Mutating a minibinder against a Vibrio N-acetyltransferase family protein

A phenylalanine on a β-strand, flanked by leucines and a tyrosine, marks the middle of the patch this binder is modelled to cover. The target is an N-acetyltransferase family protein from Vibrio, possibly just one domain of it, and the binder is a 63-residue miniprotein.

Target sequence: SLFSSTTKYQLYVATENGVLLGFACSQQYRAISAFDDTVEVTVYLAQEAKGKGLGSKLYTQLFSSIRAYGVHRVLSGVALPNDASVALHKRFGFREVGVFNEYAKKHGQYISSVWLEKAFNVESAL

Starting binder sequence: SNIVRELRKVADVELVERDGRKRIHVTPVRGRNGDESEAGLREVLREVVAALKETIERQDRER

Folding the sequences together gives this model.
């Protein structure tokens, strides 16, 4: 399959009544073999879907699905402000690494992101 | 919506109805008729994710 469930790169989507509520995915961090054991993850929710536990459900499925494929570290960049997403990531064992200030531009406005890291497949990370 | 139709070109998307209530069915994205090389698969995933973000942002603006 194109997005085989047998890889570390997966996408879960949630819909309701034909409306996209959110998604979570794992993607290649960099196309350089030194980073092959690191994935970048994203969770993204529609406004109406926030605050209902959907982000947790998506990440639970995603992390369960990729656990067997040699993922060592997981990175996530969260556009600020987004306290709910930061809290979600911390509940899944991510820790803040740092903030890139105004490094992206969207709709005419500069956007900062906080970056977080999770040690994965790991009894040693506890 | 247009994004569900585009997603179905590269993934299985299902909505499940139970006990008279609709439930969200979260489904792994699977290829249908795409490039099977790993680089091709990763490129399609990147494009789909970008499209999903745009769809959500459009929906949020229309509310």
């Amino acid at each position: 399959s194109l997005f085989s469930s047998t890889t570390k790169y997966q996408l879960y989507v949630a819909t309701e009544n034909g409306v996209l509520l959110g998604f979570a995915c794992s993607q290649q961090y960099r196309a350089i073999s030194a980073f092959d054991d690191t994935v970048e993850v994203t969770v993204y929710l529609a406004q109406e879907a926030k605050g209902k536990g959907l982000g947790s459900k998506l990440y639970t499925q995603l992390f369960s699905s990729i656990r067997a494929y040699g993922v060592h570290r997981v990175l996530s960049g969260v556009a600020l402000p987004n306290d709910a997403s930061v809290a979600l990531h911390k509940r899944f064992g991510f820790r803040e690494v740092g903030v890139f200030n105004e490094y992206a531009k969207k709709h005419g406005q500069y956007i900062s992101s906080v970056w977080l890291e999770k040690a994965f497949n790991v009894e040693s990370a506890l | 919506s247009n994004i569900v139709r585009e997603l179905r070109k590269v993934a299985d998307v299902e909505l499940v109805e139970r006990d008279g209530r609709k439930r969200i069915h979260v489904t792994p994205v699977r290829g249908r008729n795409g490039d099977e090389s790993e680089a091709g698969l990763r490129e399609v995933l990147r494009e789909v994710v970008a499209a999903l973000k745009e769809t959500i942002e459009r929906q949020d603006r229309e509310r």

Nothing here is measured in a lab: the structures and the effect of every mutation are computed.

The phenylalanine is the target's F23. The binder lays its second helix across it, with L45, V49, L52, K53 and I56 covering a largely greasy surface that includes target Y9, L11, L20, F23, C25 and Y44. Polar contacts lie at either end. Binder R42 hydrogen bonds to target Q28, while binder E57, Q59 and D60 engage target Y44, K106 and the backbone of L20 and Q47. All mutations are in the binder, and each mutant is made from and compared with the baseline, the best design up to that point.

1. L52A is predicted to be harmless. The leucine, in the second helix, touches target L11, L20 and F23, and alanine reaches only F23. Binder I56 and R63 pick up target G22 and E48, which may offset the loss, although binder L45 also lets go of target Q27. The baseline keeps its leucine.

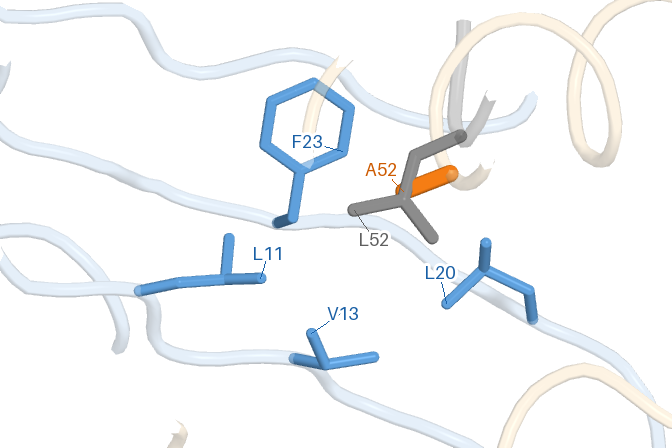
L52A beside target L11, V13, L20 and F23, with the old side chain in gray, the new one in orange and the target's residues in blue. These views use one predicted model apiece and draw its polar contacts as dashes; a bond that most other predictions lack is treated as absent in the text.

2. With R61M, predicted affinity is essentially unchanged. Neither arginine nor methionine keeps a lasting contact with the target from this spot late in the second helix. The binder settles differently, bringing its E38 and L41 against target T6, to no net effect. The mutation is not kept.

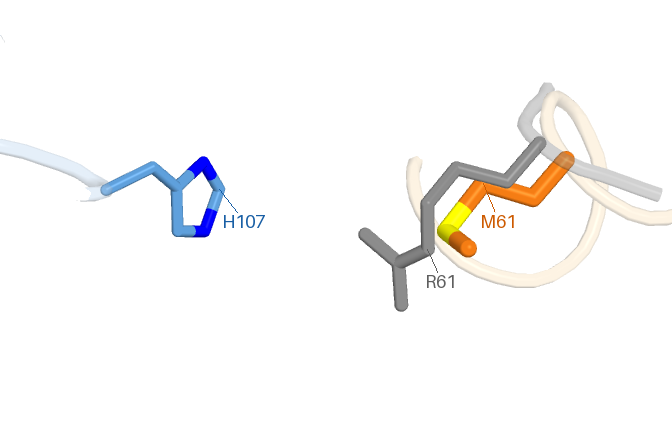
R61M, with target H107.

3. V10Y also leaves predicted affinity about where it was. The position is in the first helix, and the large aromatic ring finds no more of a regular partner on the target than valine does. The binder moves somewhat, and the baseline stands.

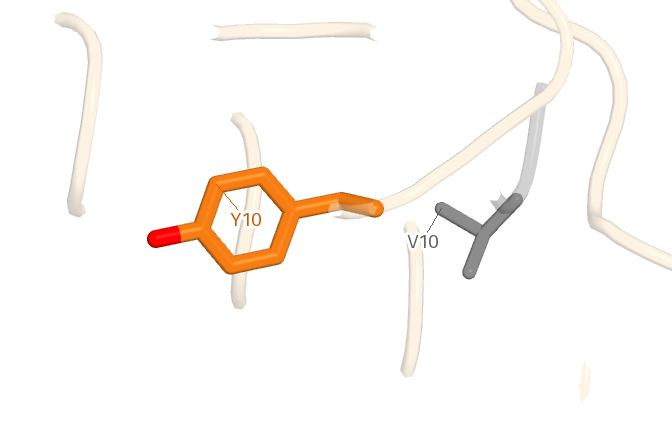
V10Y, with the old binder overlaid on the new pose and no target residue near enough to draw.

4. L45K, K53R and I56L together are predicted to impair binding severely. No reliable placement emerges, so we have only the old contacts to go on. Binder L45 lies against target F3, Y9, L11 and Q27, K53 against F23 and Y44, and I56 against L20, F23, Y44 and A46. A charge in the mostly nonpolar surroundings of position 45 is a natural suspect, but the two conservative swaps also disturb central packing. All three are dropped.

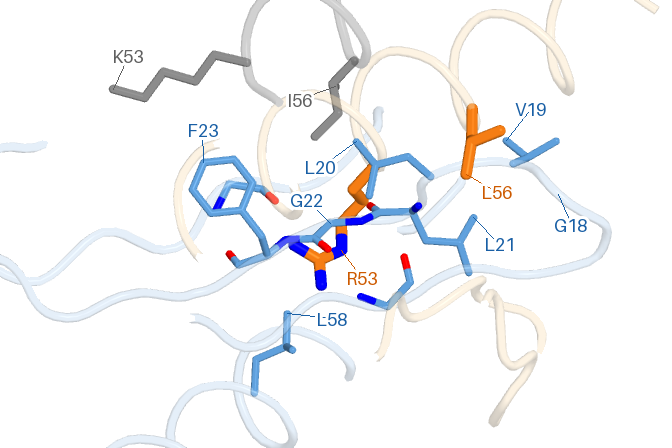
I56L and K53R, overlaid on the earlier design's pose, among target residues including L20, L21, G22, F23 and Y44.

5. The combination of S1Y, V44F and R61Q performs much like the baseline in silico. The binder's N-terminal serine only grazes target G18, and tyrosine gives up even that. Positions 44 and 61, in the second helix, stay unengaged before and after, so the new side chains seem to have nothing to work with. None is retained.

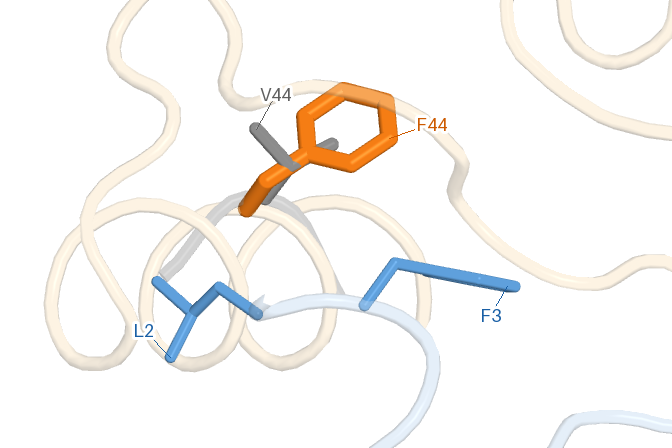
V44F, with target L2 and F3.

6. V26I makes no appreciable difference to predicted affinity. In the binder's second strand, valine just brushes target V13, whereas isoleucine rests against target Y12 as the binder repositions. A little more hydrocarbon beside that ring apparently earns nothing overall, and valine stays.

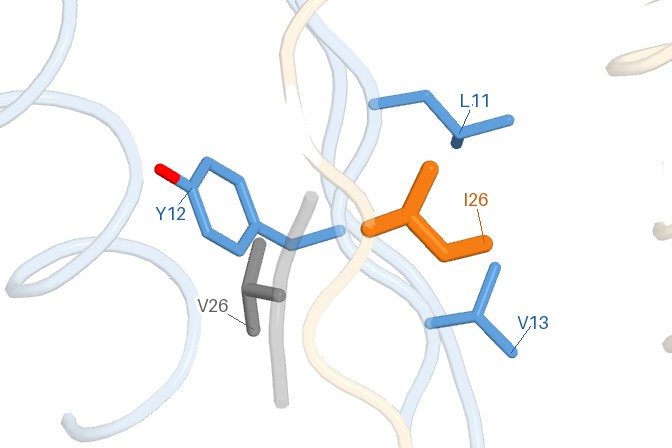
V26I near target L11, Y12 and V13, with the old binder overlaid on the new pose.

7. R42K is predicted to be harmless. Lysine, in the second helix, still lies along target Y9 and Q28 but lacks arginine's hydrogen bond to Q28. That suggests the bond is dispensable as long as a long side chain covers the spot. The baseline keeps arginine.

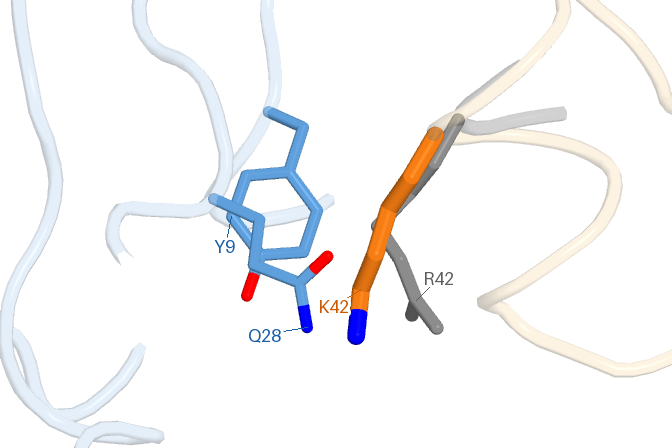
R42K against target Y9 and Q28.

8. For T27K, predicted affinity holds level. Threonine, in the loop after the second strand, has no consistent contact, and the longer lysine reaches target L2. The binder also resettles, with its I24 meeting target L11 and its R63 meeting target E48. The extra touches bring no evident advantage, and the mutation is left behind.

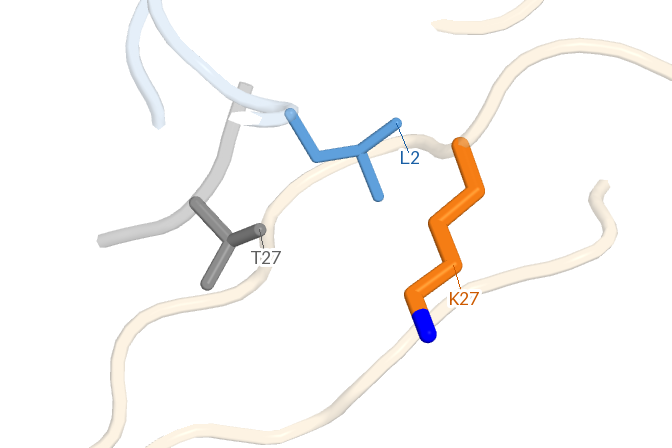
T27K near target L2, with the old binder overlaid on the new pose.

9. R23A outperforms the baseline in silico. The arginine, in the binder's second strand, holds no stable contact with the target, and alanine only skims target T15. Further off, binder R63 gains target E48. These contacts explain little, though removing a long, charged side chain may let the strand approach the target more comfortably. R23A becomes part of the baseline.

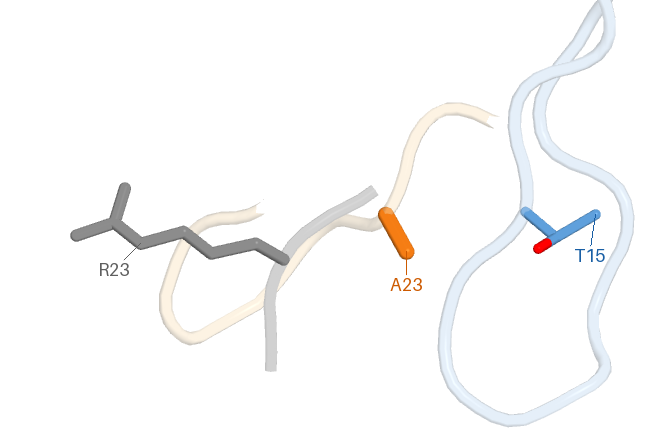
R23A beside target T15.

10. With K22R, H25A and L41R, predicted affinity increases. In the second strand, R22 keeps lysine's contact with target L21 and adds the acidic E16, though it also comes near the like charge of target K57. A25 gives up histidine's hydrogen bond and packing with target T15 but preserves the backbone hydrogen bond to target V13. In the second helix, position 41 trades a contact with target T6 for a glancing one with F3, and nearby binder E38 gains target Y9. The credit cannot be divided, and all three mutations are carried forward.

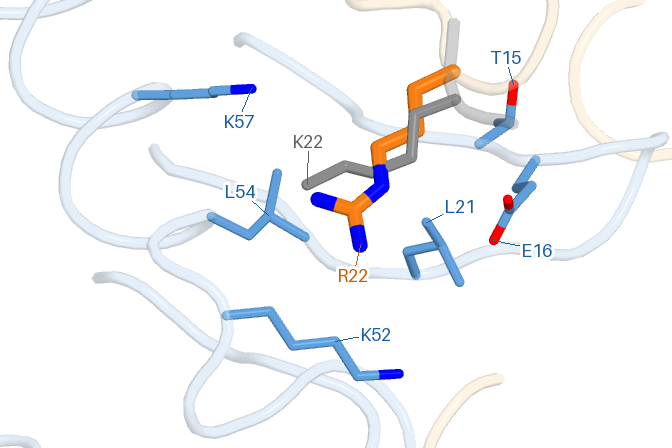
K22R among target T15, E16, L21, K52, L54 and K57.

11. Under E14D, L52M and I56T, predicted affinity decreases sharply. Position 14, in the first strand, is out of contact either way. The binder shifts so that M52 leaves target L11 and takes up Y44 and A46, which binder I56 used to cover. T56 hydrogen bonds to target Y44 and lies against it, but loses L20, F23, L45 and A46. Thinner hydrophobic cover is a plausible cause, though no single mutation is isolated. The set is discarded.

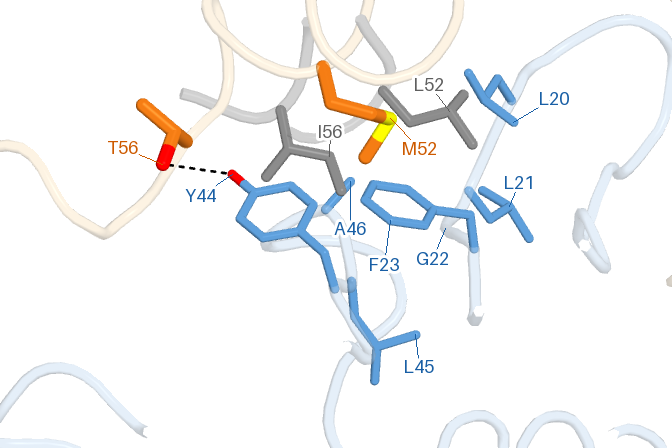
L52M and I56T near target L20, F23, Y44 and A46, with the old binder overlaid on the new pose.

12. L7N is predicted to be harmful. Leucine reaches from the first helix to target V13, a nonpolar contact that the polar asparagine does not maintain. The strand pairing also slips by one residue: binder I24 replaces A25 as the backbone partner of target V13, binder R22 pairs with target T15, and binder V26 leaves target Y12. The leucine may help hold that alignment, and it stays.

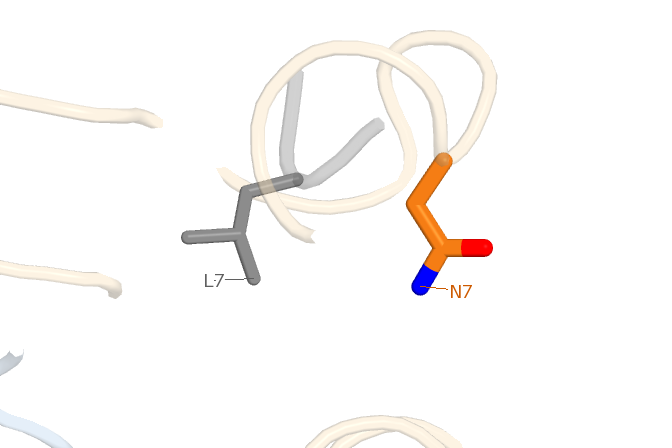
L7N, with the old binder overlaid on the new pose and no target residue near enough to draw.

13. S1L, P28V and T55I together leave predicted affinity much the same. In this baseline the binder's S1 touches target G18 and its loop residue P28 touches target F3 and S4, and both replacements lose those contacts. In the second helix, isoleucine meets target L20 just as threonine does. Unless the effects cancel, the peripheral contacts seem to count for little. The baseline is unchanged.

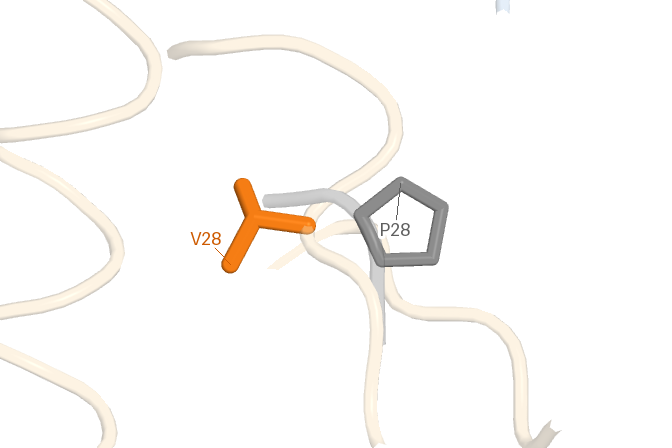
P28V, with the old binder overlaid on the new pose and no target residue near enough to draw.

14. R41F underperforms in silico. Where arginine hardly reaches target F3, phenylalanine settles against target Y9, an aromatic pairing that looks attractive on its own. But the binder moves, its L7 loses target V13, and its second strand slips just as it does with L7N. The local contact seems to come at the expense of the wider fit, so arginine remains.

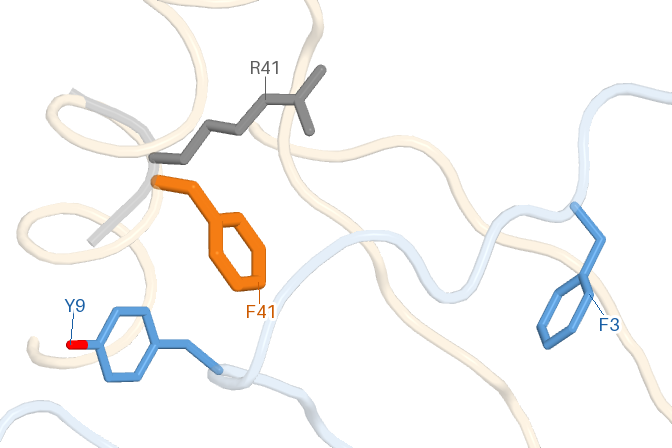
R41F, with target F3 and Y9.

15. With D12E, E38P and L52Q, predicted affinity is far lower, and the binder cannot be placed with any certainty. In the baseline, loop residue D12 grazes target F3, E38 touches target Y9, and L52 sits among target L11, L20 and F23. Proline could distort the second helix, and glutamine would put a polar amide in a greasy hollow. Either might be responsible, and none of the three is kept.

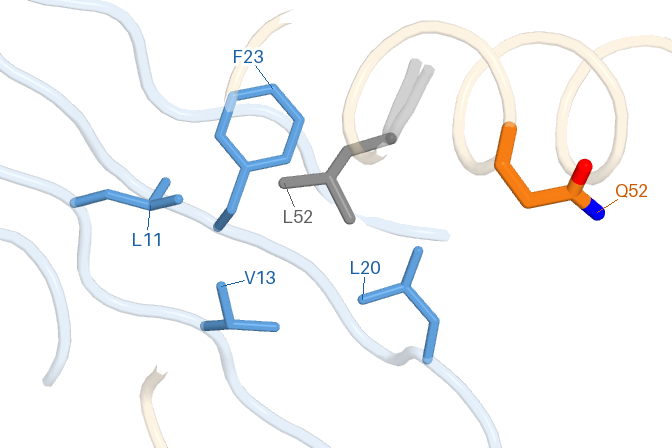
L52Q, overlaid on the earlier design's pose, with target L11, V13, L20 and F23.

16. L52Y is predicted to impair binding greatly. Tyrosine keeps target L11, L20 and F23 and even adds V13, but the binder is displaced, and its A25 now pairs with the backbone of target T15 instead of V13. Since alanine is tolerated here in the starting design, the likely trouble is a bulky, hydroxyl-tipped ring that crowds the site. Leucine stays.

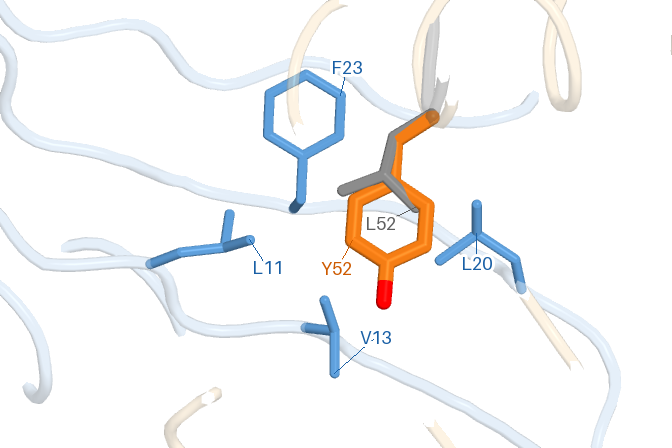
L52Y among target L11, V13, L20 and F23.

17. Predicted affinity decreases with V49L. Valine, in the middle of the second helix, sits against target F23 and C25, and leucine keeps both while extending to Q27. No lost contact accounts for the result, so perhaps the longer side chain simply fits less well than the compact valine. The baseline retains V49.

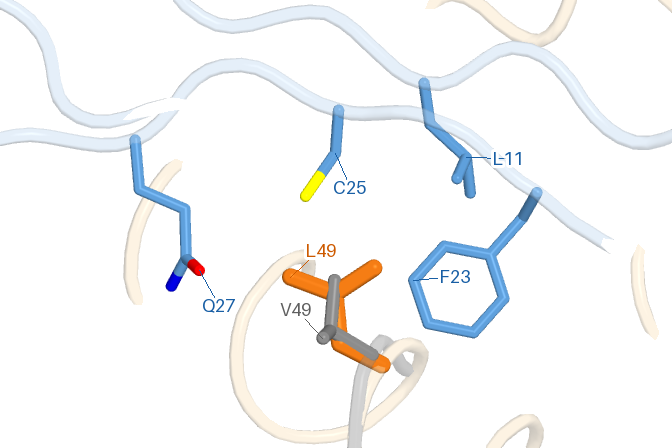
V49L among target L11, F23, C25 and Q27.

18. V26K is predicted to improve binding greatly. Like valine, lysine lies against target Y12, and the new contacts appear elsewhere. Binder V16 also reaches Y12, and binder I3 gains both target L20 and a backbone hydrogen bond to target G18. Lysine's long chain can rest on a ring while leaving its charge in water, which might suit this edge better than valine or isoleucine, though the contacts do not establish that. The mutation is kept.

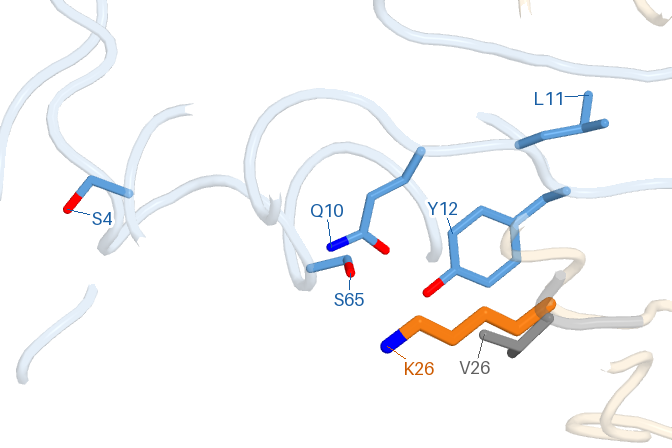
V26K, with target S4, Q10, L11, Y12 and S65.

That last mutant is the best design of the run. It carries K22R, R23A, H25A, V26K and L41R, has a confidently modelled interface, and far outperforms the starting binder in silico.

Final binder sequence: SNIVRELRKVADVELVERDGRRAIAKTPVRGRNGDESEAGRREVLREVVAALKETIERQDRER

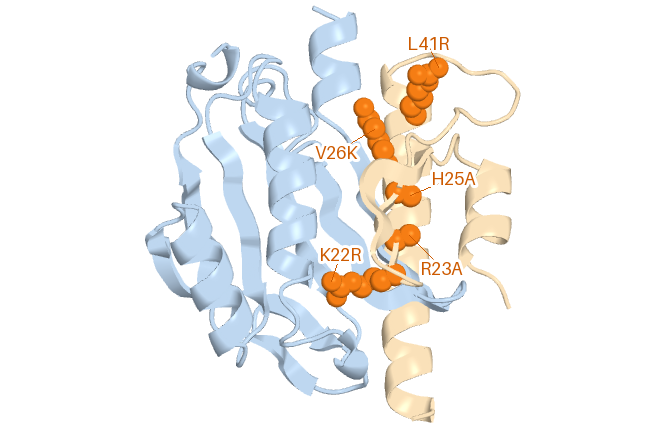
The final complex, with the target in pale blue, the binder in pale orange and the side chains that differ from the start as orange spheres.

The predictions favor a binder that grips this target in two ways. One is a helix laid over target L11, L20, F23 and Y44, with modest aliphatic side chains: leucine at binder 45, valine at 49, leucine or something smaller at 52, and isoleucine at 56. The evidence for 49 and 52 is direct, while that for 45 and 56 comes from contacts and combined mutants. Binder K53 completes the cover, and E57, Q59 and D60 supply polar contacts at the rim, though these three go untested. Arginine and lysine both serve at 42.

The other grip is a strand running alongside the target's own, with binder A23, A25 and T27 hydrogen bonded to the backbone of target T15, V13 and L11. Here the predictions favor alanine at binder 23, lysine at 26 beside target Y12, and a nonpolar L7 against target V13. Binder I24 fills in against target Y12, A14, L54 and L58. R22, A25 and R41 are favored as a group.

They disfavor extra bulk at binder 49 and 52, an aromatic ring at 41, a polar residue at 7 and, less certainly, polar or charged residues in the helix's hydrophobic face. Above all, a new contact appears to be a poor bargain if it pushes the strand out of register.